The nanobody covered a surface of a bacterial VapC family toxin, part of a type II toxin-antitoxin system, where helices, loops and strands meet. Its CDR2 lay against the helices and a nearby loop, while CDR3 stretched across the strands. All structures and binding effects were computed rather than measured, and may be mistaken.

Target: MLALVDSGAQVGISAVAWYEFSRGPRTPQQLAVARSFFGPEGVASFSEAVAADAAEVFRSLGCPRTRGNDIAIGVTAVHHGALLLTRNMRDFAGIPDLQLLQA

Starting nanobody: QVQLVESGGGLVQAGGSLRLSCTASGYTGSPPRMAWYRQAPGKERELVAAISSKGYTNYADSVKGRFTISRDNTKNTVSLQMDSLKPEDTAVYYCNARVPDTERIYVENFWGQGTQVTVSS

Numbering runs sequentially along each chain, rather than by an antibody scheme. Edits were made to the nanobody, and each candidate was compared with the best design so far.

## S53F and T102I

S53 in CDR2 made a backbone hydrogen bond to target D97, and T102 in CDR3 packed on target L83. With S53F and T102I, the predicted hold on the target was far looser. No reliable pose emerged, and neither hydrophobic replacement could be singled out.

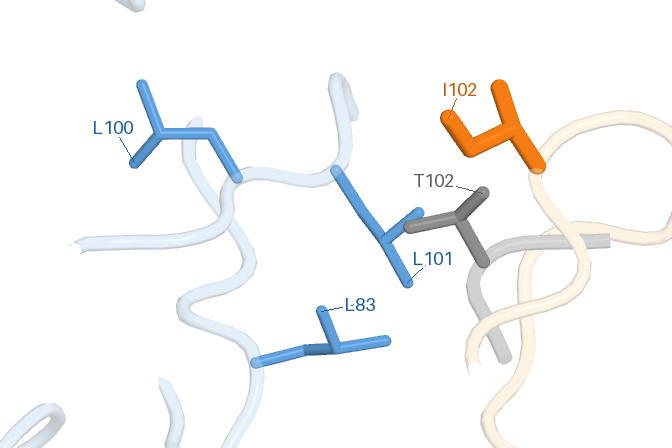
T102I near target L83, L100 and L101, with the old side chain gray, the new one orange and target residues blue. Each close-up shows one of several predicted models, with close polar atoms joined by dashes; a bond that most other predictions lack is treated as absent in the text.

## Y56F

Y56 in CDR2 rested against target D53. Should it become phenylalanine, the model indicated, recognition would improve. F56 kept that contact and added target V57 and V78, suggesting that a ring without the hydroxyl better suited these nonpolar helical residues. The edit was retained.

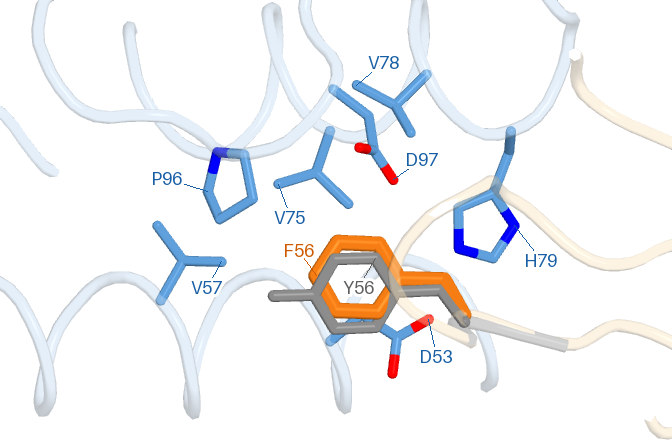
Y56F with target D53, V57, V75 and V78.

## K54N

K54 in CDR2 packed on target D97 and bonded to it through the backbone. For K54N, the model expected binding to fall steeply. It could not place the binder with confidence, and the earlier contacts did not establish why.

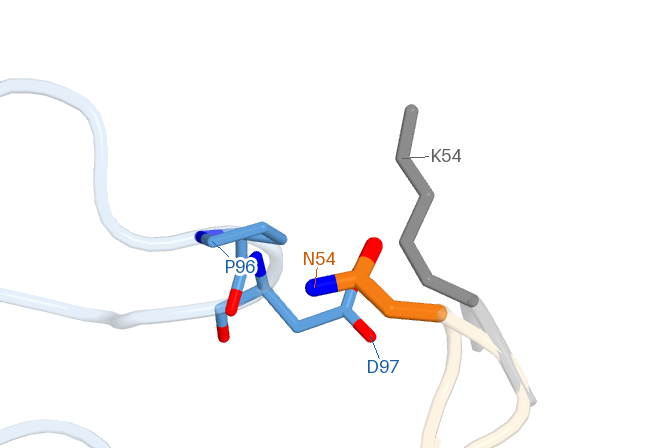
K54N laid onto the earlier pose, beside target P96 and D97.

## V107M

V107 in CDR3 touched target V5 and S7 and shared a backbone hydrogen bond with target G8. Methionine here left the computed hold much looser. The pose became uncertain, perhaps because a longer side chain could not fit while the backbones stayed paired.

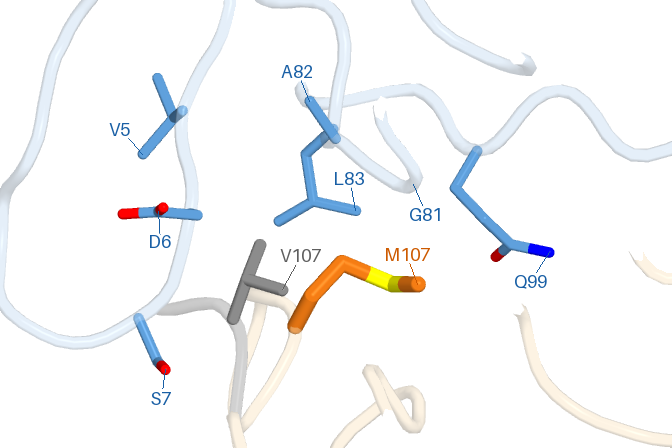
V107M among target V5, D6, S7 and L83.

## R33K and S53T

R33 in CDR1 bonded to the backbone of target H79 and touched target G81, while S53 made its backbone bond to target D97. Should R33K and S53T be made, recognition was predicted to deteriorate sharply. Both edits were chemically conservative, yet no dependable pose remained to explain the loss.

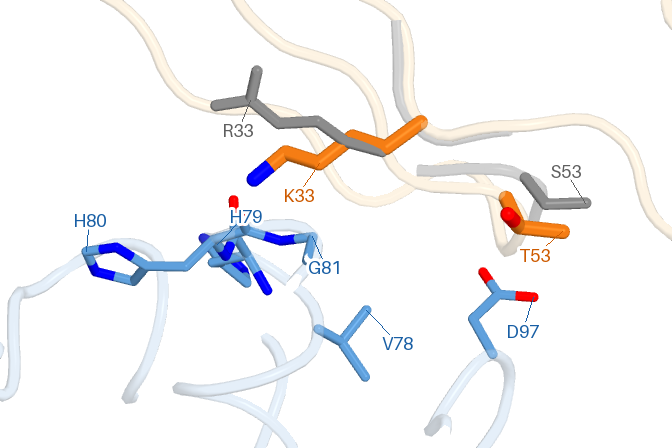
R33K and S53T laid onto the earlier pose, near target H79, G81 and D97.

## I105Y and Y106H

In CDR3, I105 lay on target L101 and Y106 on target G8 and A9. For I105Y with Y106H, the model expected binding to fall. Y105 added a hydrogen bond to the backbone of target Q102, and T102 reached target L101, but H106 shifted to target S7. V107 lost both target V5 and its backbone bond to target G8, which probably outweighed the gains.

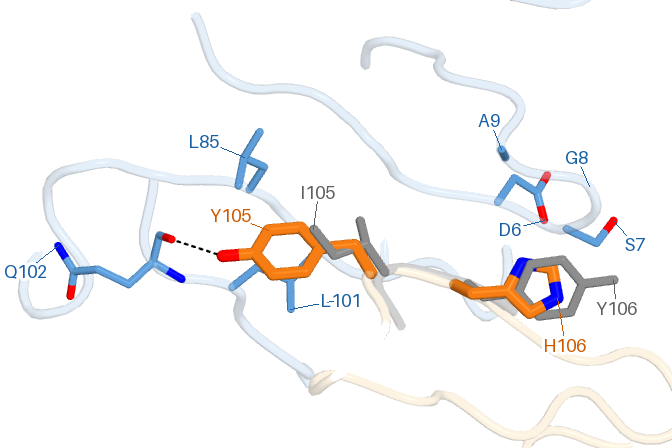
I105Y and Y106H with target S7, G8, A9, L101 and Q102.

## S53N and T57I

S53 had its backbone bond to target D97, whereas T57, also in CDR2, only grazed target A49, D53 and H79. The change to N53 and I57 gave a tighter predicted hold. The contacts at both positions stayed the same and did not explain the gain. Both edits were carried forward.

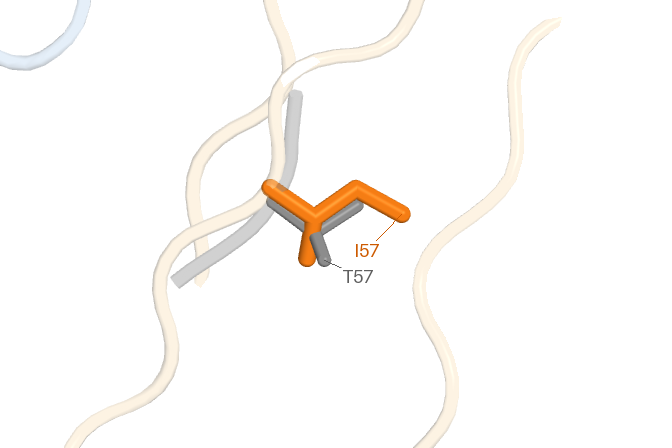
T57I, with no target residue close enough to be drawn.

## S52Y

S52 in CDR2 lay against target D97 and hydrogen-bonded to it. Were it to become tyrosine, modelled recognition would deteriorate greatly. No trustworthy pose was found, and the ring was probably too large for a site that had held serine.

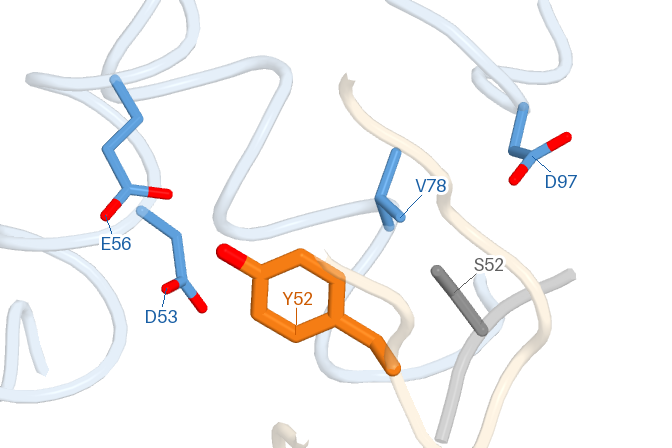
S52Y among target D53, E56, V78 and D97.

## I57R and I105V

I57 skirted target A49, D53 and H79, and I105 packed on target L101. For I57R with I105V, the model expected binding to hold roughly steady. R57 stayed peripheral, V105 still reached target L101, and P100 replaced T102 against target L83. Position 57 apparently had room for quite different chemistry, but the pair was not adopted.

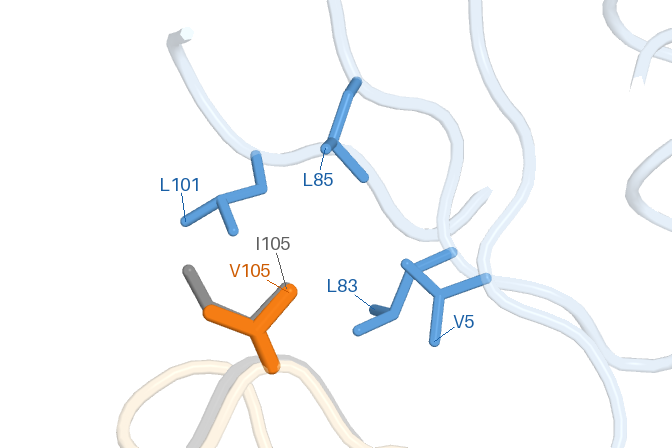
I105V near target V5, L83, L85 and L101.

## T102R and N109D

In CDR3, T102 touched target L83, and N109 hydrogen-bonded to target S7. With T102R and N109D, the computed hold was tighter. R102 packed on target L83 and L101 and bonded to target Q99 and the backbone of target L100, while D109 preserved the bond to target S7. R98 also gained target G81, and P100 target L83. Arginine's long stem and hydrogen-bonding tip plausibly suited this strand, although the edits were not separated. Both were kept.

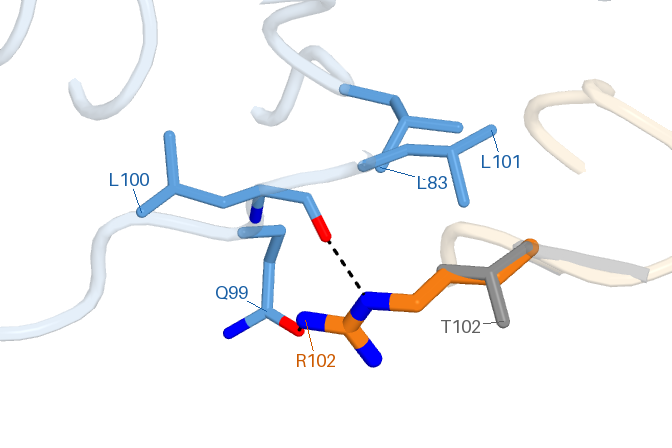
T102R with target L83, Q99, L100 and L101.

## P32V and I105L

P32 in CDR1 brushed target Q99, and I105 lay against target L85 and L101. Should P32V and I105L be made, recognition was expected to deteriorate severely. The complex could not be modelled reliably. Losing proline's rigidity or altering the branching at position 105 could each have contributed.

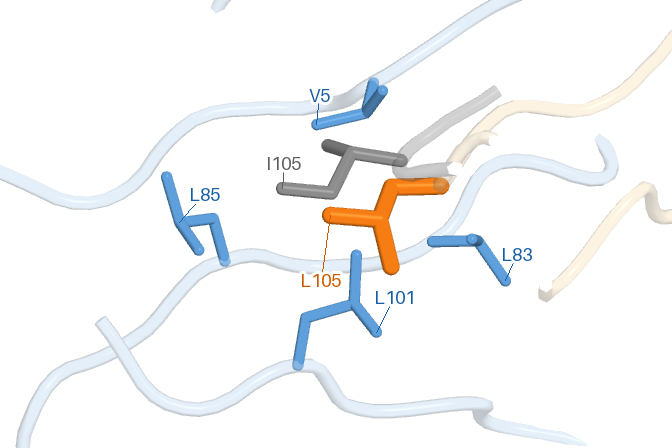
I105L beside target V5, L83, L85 and L101.

## R33K and K54S

R33 bonded to the backbone of target H79 and touched target H80 and G81, while K54 packed on target P96 and D97. For R33K with K54S, the model expected binding to stay about level. K33 lost the hydrogen bond but packed on all three residues. S54 gave up its packing, kept the backbone bond to target D97 and added another bond to it, so gains and losses may have cancelled. The pair was set aside, though its tolerance of K33 cast some suspicion on the earlier S53T.

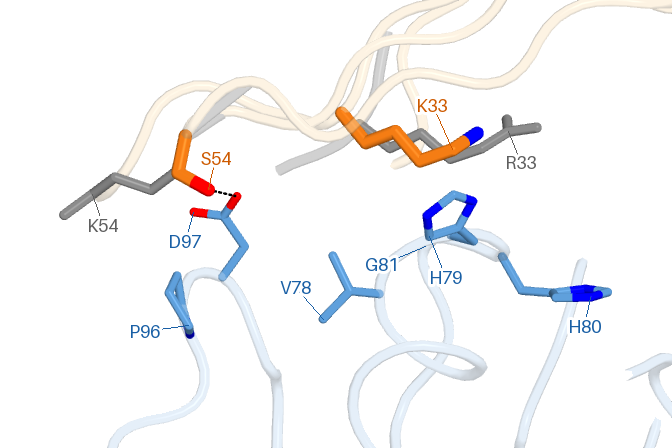
R33K and K54S with target H79, H80, G81, P96 and D97.

## V107F

V107 sat against target V5, D6 and S7, its backbone paired with target G8. The change to phenylalanine made the predicted hold far looser. As with methionine, no convincing pose resulted, strengthening the inference that space here was limited.

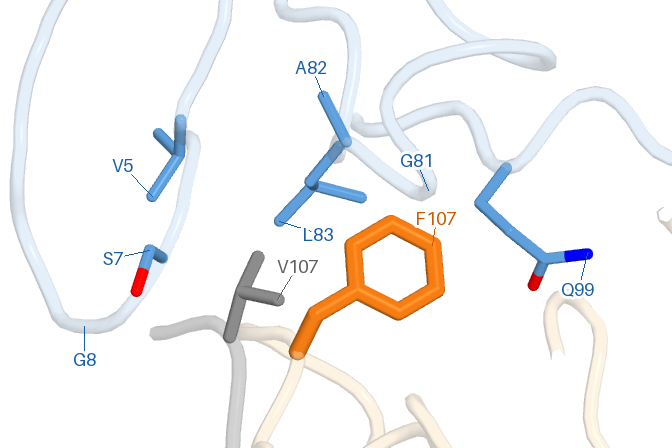
V107F laid onto the earlier pose, near target V5, S7, G8 and L83.

## R102D

R102 packed on target L83 and L101 and bonded to target Q99 and L100. Should it become aspartate, the model indicated, recognition would deteriorate drastically. The pose was no longer secure. A short, acidic side chain presumably could neither donate those hydrogen bonds nor lie comfortably against leucines.

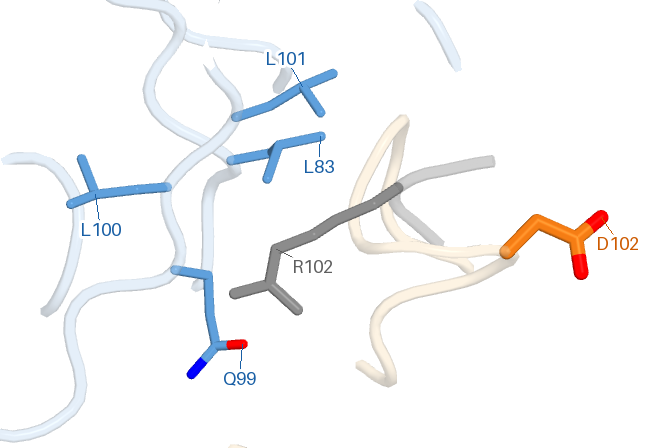
R102D laid onto the earlier pose, beside target L83, Q99, L100 and L101.

## S52H and F56P

S52 bonded to target D97, and F56 covered target D53, V57, V78 and P96. For S52H with F56P, the model expected binding to fall a long way. No clear pose survived. Histidine may have crowded position 52, while proline removed the aromatic ring and could have distorted CDR2.

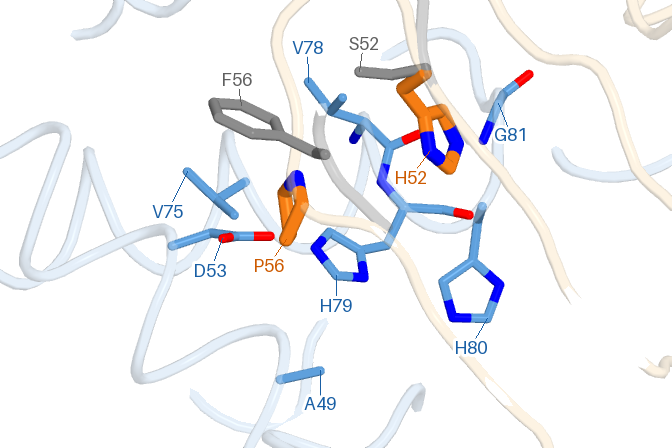
S52H and F56P laid onto the earlier pose, near target D53, V75, V78 and H79.

## P100L and D109G

P100 in CDR3 rested on target L83 and Q99, and D109 bonded to target S7. After P100L and D109G, the modelled hold was much looser. The binder had no well-defined placement. Both edits could have made CDR3 more flexible, and glycine had no side chain to bond with target S7.

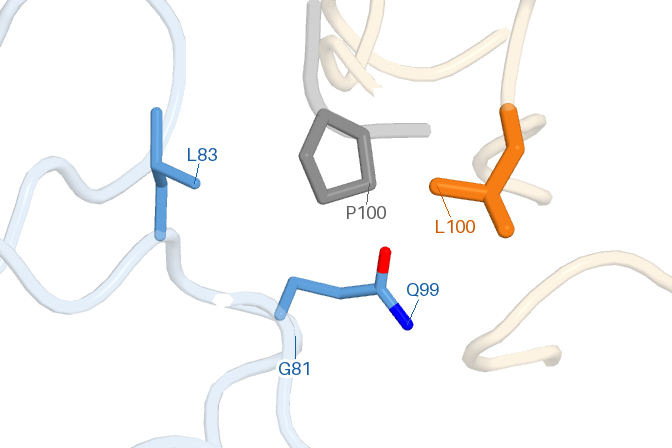
P100L laid onto the earlier pose, with target G81, L83 and Q99.

## S52T and K54V

S52 hydrogen-bonded to target D97, while K54 packed on target P96 and D97 and made a backbone bond to the latter. Should S52T and K54V be made, recognition was predicted to improve. T52 now packed on target V78 and H79, V54 stayed against target P96 and D97, and F56 gained target V75 and H79 while leaving P96. Positions 52, 53 and 54 all lost their hydrogen bonds to target D97, so better packing against the helix apparently more than compensated. Both edits were retained.

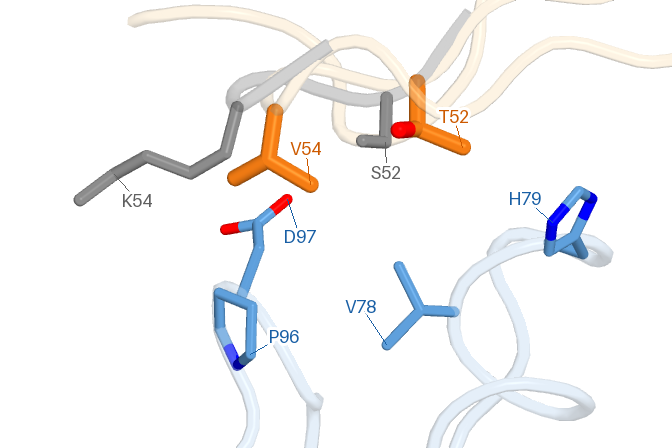
S52T and K54V with target V78, H79, P96 and D97.

## What the target favored

The best design overall carried S52T, S53N, K54V, Y56F, T57I, T102R and N109D. It was predicted to bind far better than the starting nanobody, with a confidently modelled interface.

Final nanobody: QVQLVESGGGLVQAGGSLRLSCTASGYTGSPPRMAWYRQAPGKERELVAAITNVGFINYADSVKGRFTISRDNTKNTVSLQMDSLKPEDTAVYYCNARVPDRERIYVEDFWGQGTQVTVSS

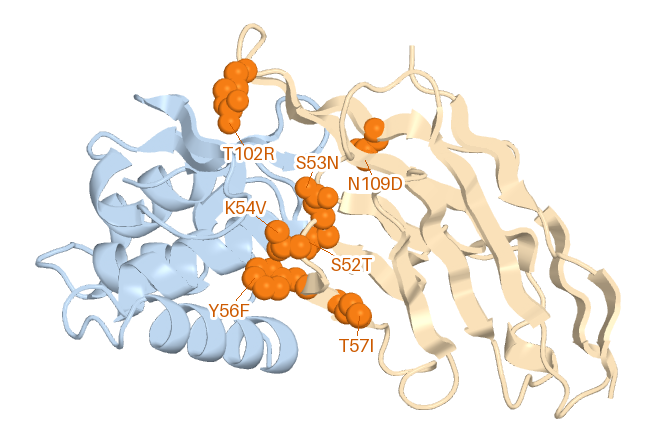
The final complex, with the target pale blue, the binder pale orange and the side chains that differ from the start as orange spheres.

In CDR2, the predictions favored nonpolar packing: phenylalanine at position 56 against target V75, V78 and H79, with compact T52 and V54 nearby, the last two tested only together. Hydrogen bonds to target D97 appeared dispensable, and position 57 was permissive.

In CDR3, they favored a long hydrogen-bond donor at position 102 for target Q99 and L100, and a compact valine at 107 with its backbone paired to target G8. The best design also kept the salt bridge from R98 to target D6, P100 on target L83, I105 on target L101, Y106 on target G8 and A9, and a polar side chain at 109 bonded to target S7. In CDR1, a long basic residue at 33 lay against target H79 to G81.

The predictions argued against rings at position 52, asparagine at 54, aspartate at 102 and larger side chains at 107. Paired edits that removed P32, F56 or P100 also fared poorly, so those residues seemed safest left in place.